# Nanobody substitutions at the interface with a Pseudomonas antitoxin domain

The target was an antitoxin Xre-like helix-turn-helix domain-containing protein from Pseudomonas, possibly a single domain of it. Its site comprised an extended N-terminal segment and an adjoining helical surface.

Target sequence: MATLATVRPARDLSKEQGVTGLRAALNILDKWQASSEQACRILRISRSTYTRARQRDPAWSVGLDTDQLQRISMVLNIHAALRLLFDNPDNVYGFPAMANHNAFFNGRAPLEIMAQGDMISLYETYRRIDALRGAQW

Starting nanobody sequence: EVQLVESGGGLVQPGGSLRLSCTASGMISNAIEWGWYRQAPGNQRELAATILFTGEIDYADSVKGRFTISRDKNTVYLQMNSLKPEDTAVYYCHLFRFLRGGWTADYWGQGTQVTVSS

Folding the sequences together gives this model.
Amino acid sequence: MATLATVRPARDLSKEQGVTGLRAALNILDKWQASSEQACRILRISRSTYTRARQRDPAWSVGLDTDQLQRISMVLNIHAALRLLFDNPDNVYGFPAMANHNAFFNGRAPLEIMAQGDMISLYETYRRIDALRGAQW
Amino acid sequence: EVQLVESGGGLVQPGGSLRLSCTASGMISNAIEWGWYRQAPGNQRELAATILFTGEIDYADSVKGRFTISRDKNTVYLQMNSLKPEDTAVYYCHLFRFLRGGWTADYWGQGTQVTVSS
């Protein structure tokens, strides 16, 4: 049976789809124990947007720009990589908050690097976590 | 890549019940939405029910109280009770996720026919 896939840039999403992605990313960040300040820096959203998204008001929506949607995508893909790397949910949700002595992290938690707020820090964190899946033990 | 396999459609009398199944293969841990759309002849495809990443469930107003969506690992189910002739449609399994590089994907099953007729 053939599954049909439609692939499109995130910038072409409806506001509703964008908000659904935002709420998913915020759910993940909350489980990673990100503070509100960290989550807002990671996703480059205002405190108002953070608060409104978490209220889950079905009448509320917001326009997200390409950079914000890419940040949402990065959070979702880091989560997916961790799910493939770890069977235990305690590790999936604990790993980003724990100090990591790999050379890139250099004693910092991955979440701390993500929360620096620039796209390069977020992307490099994704790449390093994704590479752990290919390293094999 | 995600593959969706549907089952459970058929012909049923008004007031009857059907249970649809959709089994996904591939990576679905980052799925934002996973559920069911339906399309009656001559109409646009519309949401029937979906499970969001957060665990929230979204139903179309026309099916609330009669349809129940649930998920067991890699399978999503739609229990359809108290079926009406206006529920007659092709029901499509749908999964939506973010991809790398700022892209998204919608995945659609081939559809299963539900016909409610006396």

All structures and binding outcomes were computational predictions, not experimental measurements. Each variant was built on, and compared with, the best design so far, called the current lead. Nanobody numbering is sequential along the chain.

## CDR1 and CDR3 against the helices

The first variant changed binder isoleucine 32 to leucine and phenylalanine 96 to tyrosine, and the modelled interface deteriorated sharply. Ile32 had rested against target Thr20 and Leu76, and Phe96 against target Leu13 and Gln17. The variant could not be placed reliably, and neither substitution could be singled out.

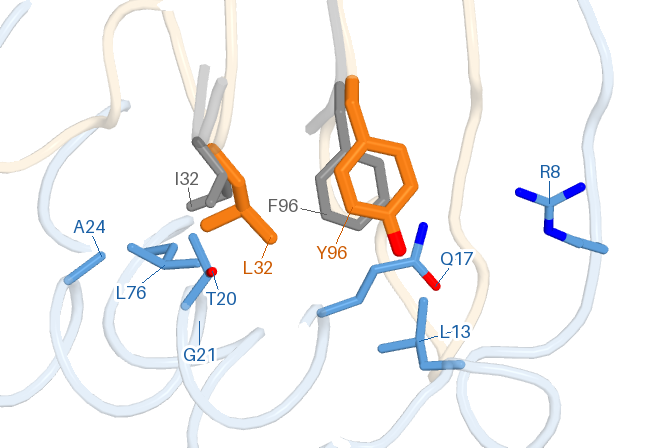
Isoleucine 32 to leucine and phenylalanine 96 to tyrosine near target Leu13, Gln17, Thr20 and Leu76, with old side chains gray, new ones orange and target residues blue. Here and below, any dashes link polar atoms that lie close in one sampled model; the description keeps to bonds found in a majority of the models.

Changing binder phenylalanine 98 to leucine made the modelled interaction much weaker. The ring had filled a largely nonpolar patch formed by target Leu13, Gly21, Ile72, Ser73 and Leu76. Leucine may have fitted poorly, but no dependable pose emerged to show how.

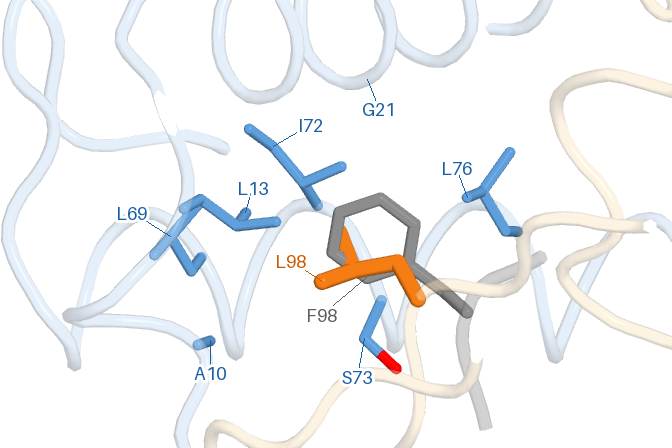
Phenylalanine 98 to leucine, with target Leu13, Gly21, Ile72, Ser73 and Leu76.

## The N-terminal strand and the CDR2 surface

With binder tryptophan 103 changed to tyrosine, the modelled interface improved. Either ring lay along target Val7, Arg8 and Pro9, so the smaller one apparently sufficed. Binder Arg100 moved away from the like charge of target Arg133, while binder Thr104 lost a hydrogen bond to the target Arg8 backbone, leaving the cause of the gain uncertain. Tyr103 was carried forward.

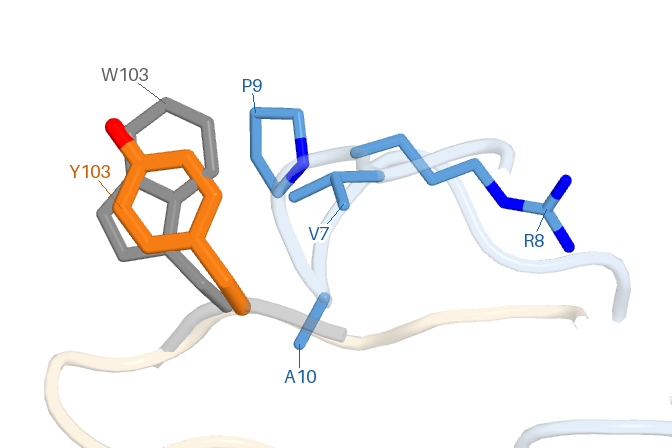
Tryptophan 103 to tyrosine, with target Val7, Arg8 and Pro9.

Substitution of binder phenylalanine 53 to valine strengthened the modelled interaction. The ring had touched target Ala24, Ile28 and His79, whereas valine met only His79. The smaller side chain may have let the loops settle, since binder Thr54 gained a hydrogen bond to target Asn27, and binder Ser29 gained contact with target Leu84 and a backbone hydrogen bond to Arg83. Val53 joined the current lead.

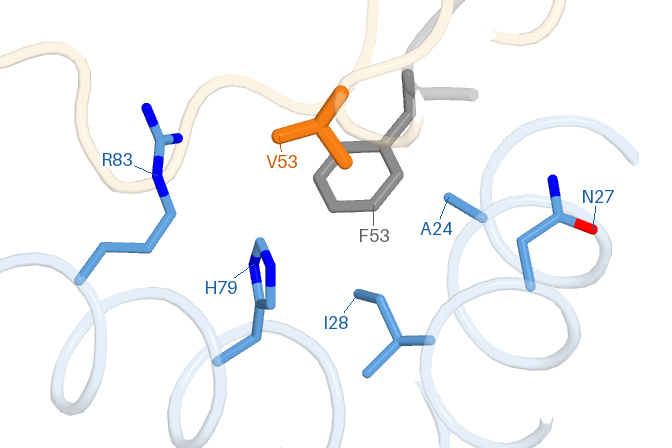
Phenylalanine 53 to valine, with target Ala24, Ile28 and His79.

When binder threonine 104 was changed to serine, the modelled interaction became far weaker. Backbone pairing with target Arg8 and contact with Leu13 persisted, but contact with Ala10 disappeared, and binder Ile32 and Val53 lost helix contacts. Threonine's methyl group probably helped seat the loop, and its branched shape also suits an extended backbone.

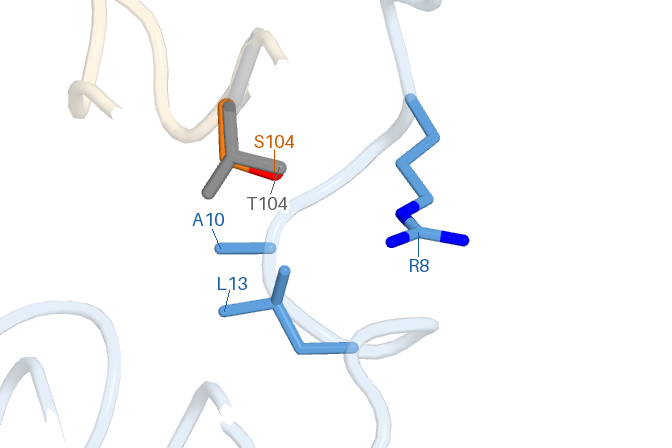
Threonine 104 to serine, with target Arg8, Ala10 and Leu13.

Changing binder valine 53 to proline caused the modelled interface to deteriorate markedly. Proline touched target Ala24 instead of His79, and CDR1 lost contacts with target Ala24, Arg83 and Leu84. Its constrained backbone may have altered how the neighbouring loops sat.

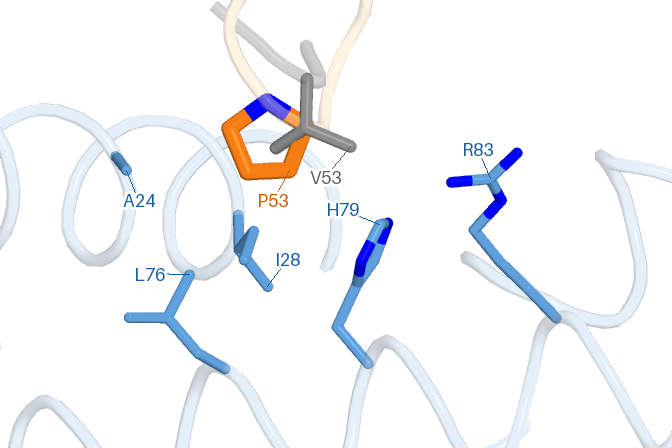
Valine 53 to proline, with target Ala24, His79 and Arg83.

## The CDR1 edge and the CDR2 polar contacts

The modelled interaction grew weaker when binder asparagine 30 was changed to isoleucine. Asparagine had only grazed target Asn77 and Ala80, while isoleucine pressed against Ala80. That added contact may have come at the expense of the backbone hydrogen bond from binder Ser29 to target Arg83, which was lost.

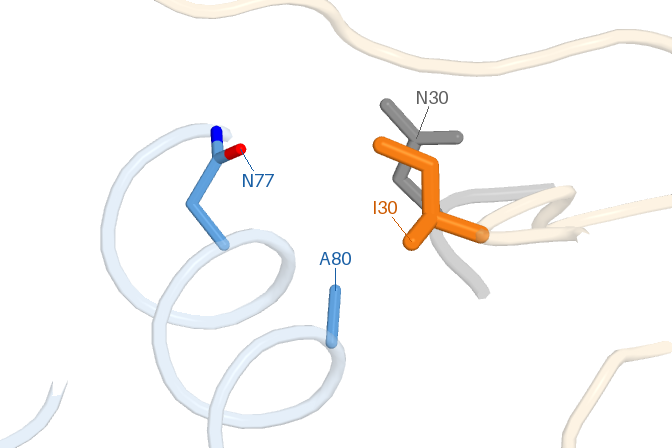
Asparagine 30 to isoleucine, with target Asn77 and Ala80.

Changing binder glutamate 56 to serine weakened the modelled interaction substantially. Glutamate had lain against target Asn27 and hydrogen-bonded to it. Serine, probably too short to do either, scarcely reached target Asn27 or Arg56.

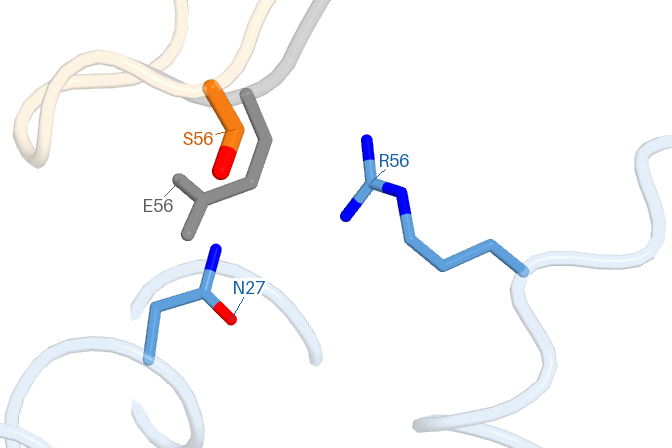
Glutamate 56 to serine, with target Asn27 and Arg56.

A variant combined binder glutamate 56 to aspartate with phenylalanine 98 to leucine, and the modelled interface deteriorated greatly. Aspartate kept the hydrogen bond to target Asn27 but not the packing. Leucine retained target Ser73 and Leu76 while losing Leu13, Gly21 and Ile72. The earlier result made Leu98 a plausible contributor, but the cost of aspartate was not isolated.

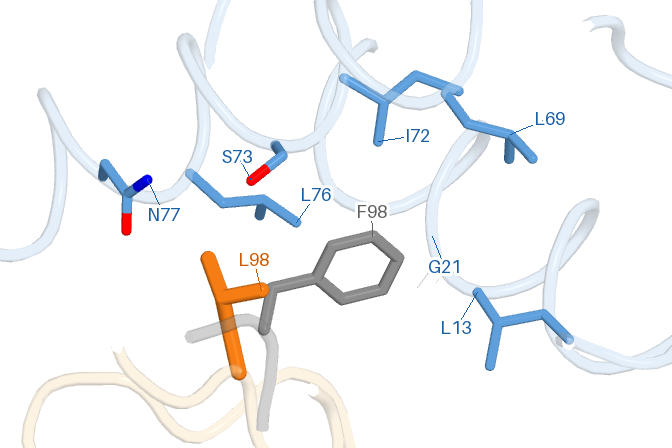
Phenylalanine 98 to leucine, with target Leu13, Gly21, Ile72, Ser73 and Leu76.

## Helix contacts across the loops

Substitution of binder isoleucine 32 to valine left the modelled interaction essentially unchanged. Valine preserved contact with target Leu76 but gave up Thr20 and Ala24, suggesting that these contributed little in this setting. The current lead kept Ile32.

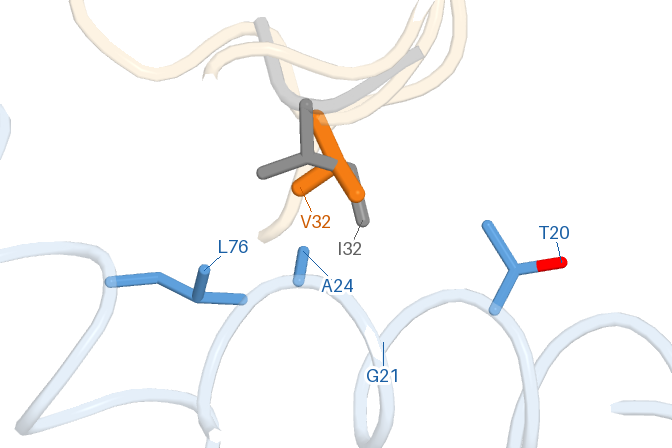
Isoleucine 32 to valine, with target Thr20, Ala24 and Leu76.

With binder leucine 99 changed to histidine, the modelled interface deteriorated. The backbone hydrogen bond to target Ser73 survived, so direct contacts did not explain the result. The more polar ring may have suited the vicinity of target Val7 less well, and binder Met27 also lost contact with target Leu84.

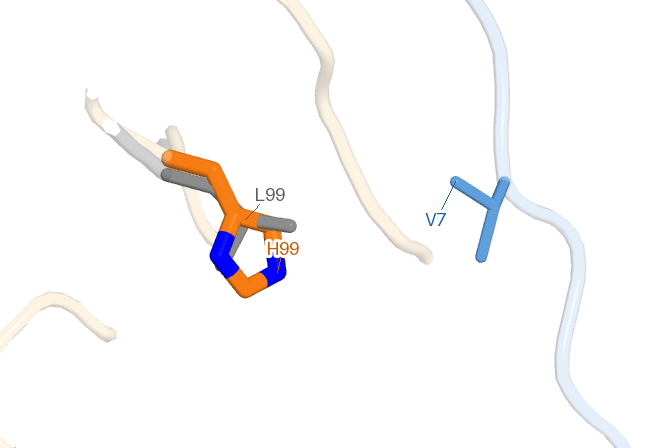
Leucine 99 to histidine, with target Val7.

Changing binder aspartate 58 to isoleucine left the modelled interaction much weaker. Aspartate had formed a salt bridge with target Arg56, which the uncharged isoleucine only brushed. Losing this charge pair was the likeliest cause, although CDR1 contacts with target Ala24, Arg83 and Leu84 also disappeared.

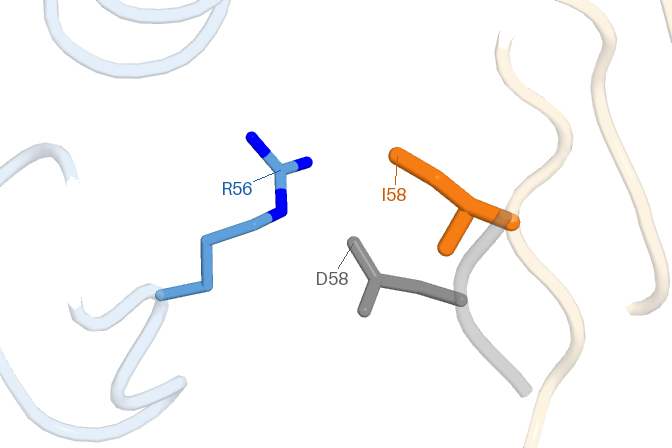
Aspartate 58 to isoleucine, with target Arg56.

## CDR3 along the N-terminal strand

Binder asparagine 30 to glycine was paired with threonine 104 to serine, and the modelled interface deteriorated sharply. Glycine, like asparagine, made only marginal contact with target Ala80. Ser104 again lost target Ala10, and CDR1 contacts with target Thr20, Arg83 and Leu84 fell away. Serine alone had caused a large decline, so the effect of glycine remained unknown.

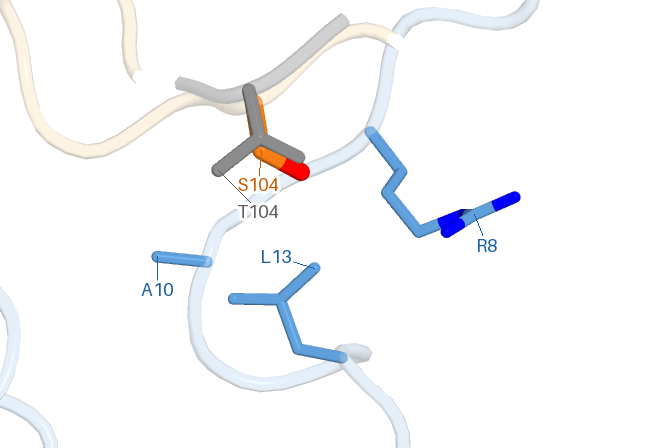
Threonine 104 to serine, with target Arg8, Ala10 and Leu13.

Combining binder glutamate 56 to aspartate with threonine 104 to serine made the modelled interaction far weaker. Asp56 again held only the hydrogen bond to target Asn27. Ser104 kept its backbone pairing with target Arg8 but lost both Ala10 and Leu13, consistent with a need for threonine's methyl group. Aspartate's share could not be determined.

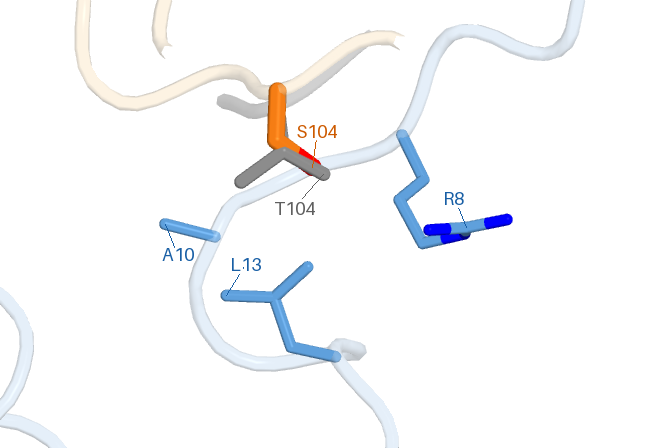
Threonine 104 to serine, with target Arg8, Ala10 and Leu13.

## The helical face around target Leu76

A variant changed binder serine 29 to tyrosine and phenylalanine 98 to isoleucine, and the modelled interaction became stronger. Tyr29 kept serine's contacts with target Arg83 and Leu84 and added Ala80. Ile98 left target Leu13, Gly21 and Ile72 and lay against Ser73, Leu76 and Asn77. Binder Leu99 gained contact with target Val7 and a backbone hydrogen bond to Asn77, while binder Ile32 lost target Thr20 and Ala24. This comparison could not divide the credit, and both substitutions entered the current lead.

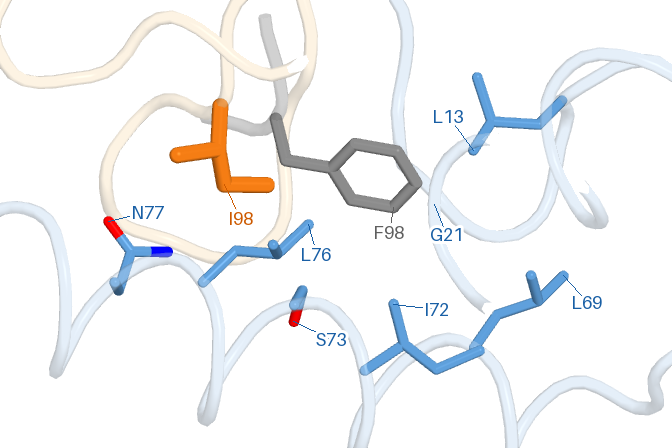
Phenylalanine 98 to isoleucine, with target Ser73, Leu76 and Asn77.

When binder isoleucine 98 was changed to phenylalanine, with Tyr29 retained, the modelled interface deteriorated markedly. The ring recovered its broad patch, including target Leu13, Gly21 and Ile72, but binder Tyr29 lost its hydrogen bond to target Arg83, and binder Leu52 and Val53 lost target Arg23 and His79, respectively. Isoleucine therefore mattered in this background. Because leucine had fared poorly in earlier backgrounds, the advantage probably lay in branching close to the backbone rather than smaller size alone.

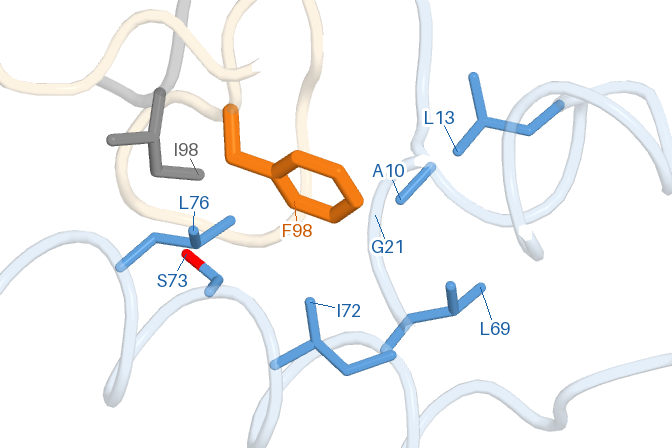
Isoleucine 98 to phenylalanine, with target Leu13, Gly21, Ile72, Ser73 and Leu76.

Changing binder isoleucine 32 to valine in this background weakened the modelled interaction. Valine touched target Thr20 instead of Leu76, and the same contacts of binder Tyr29, Leu52 and Val53 were lost. Valine had been tolerated when it still reached target Leu76, suggesting that this was the contact that mattered.

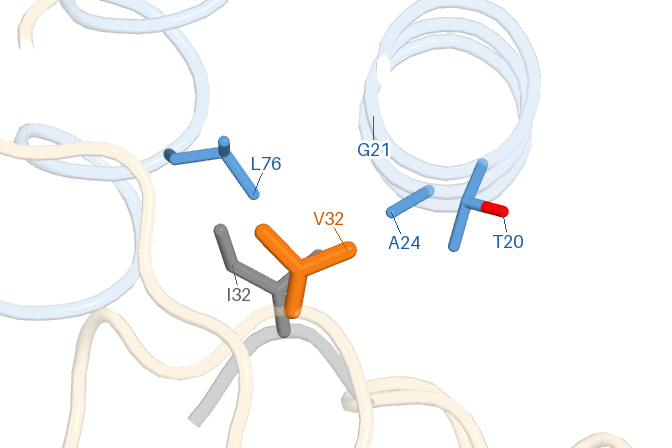
Isoleucine 32 to valine, with target Thr20 and Leu76.

## What the predictions favored

The best design carried serine 29 to tyrosine, phenylalanine 53 to valine, phenylalanine 98 to isoleucine and tryptophan 103 to tyrosine. Its interface was confidently predicted, and its modelled interaction was far stronger than that of the starting nanobody.

Final nanobody sequence: EVQLVESGGGLVQPGGSLRLSCTASGMIYNAIEWGWYRQAPGNQRELAATILVTGEIDYADSVKGRFTISRDKNTVYLQMNSLKPEDTAVYYCHLFRILRGGYTADYWGQGTQVTVSS

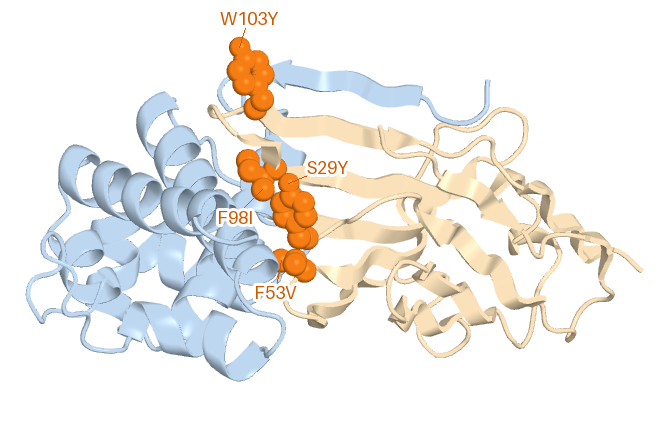
The whole final complex, with the target pale blue, the binder pale orange and side chains that differ from the start as orange spheres.

Along the target's N-terminal segment, the predictions favored backbone pairing through binder Gly102, Thr104, Asp106 and Trp108, with tyrosine at 103 over target Val7 to Pro9 and threonine at 104 against Ala10 and Leu13. On the helices, they favored isoleucine at binder positions 32 and 98 against target Leu76, compact valine at 53 beside His79, and leucine at 99 near Val7. Tyr29 covered target Ala80 and Leu84, although its own benefit was never isolated. CDR2 was best served by a long polar side chain, Glu56, reaching target Asn27 and an acidic one, Asp58, pairing with target Arg56.

The predictions disfavored shortening binder positions 56 or 104 to serine, removing the charge at 58, and placing isoleucine at 30, proline at 53, leucine at 98 or histidine at 99. At positions 53 and 98, a large ring with broader local contact was less favorable than a compact branched side chain that appeared to let the other loops settle against the target.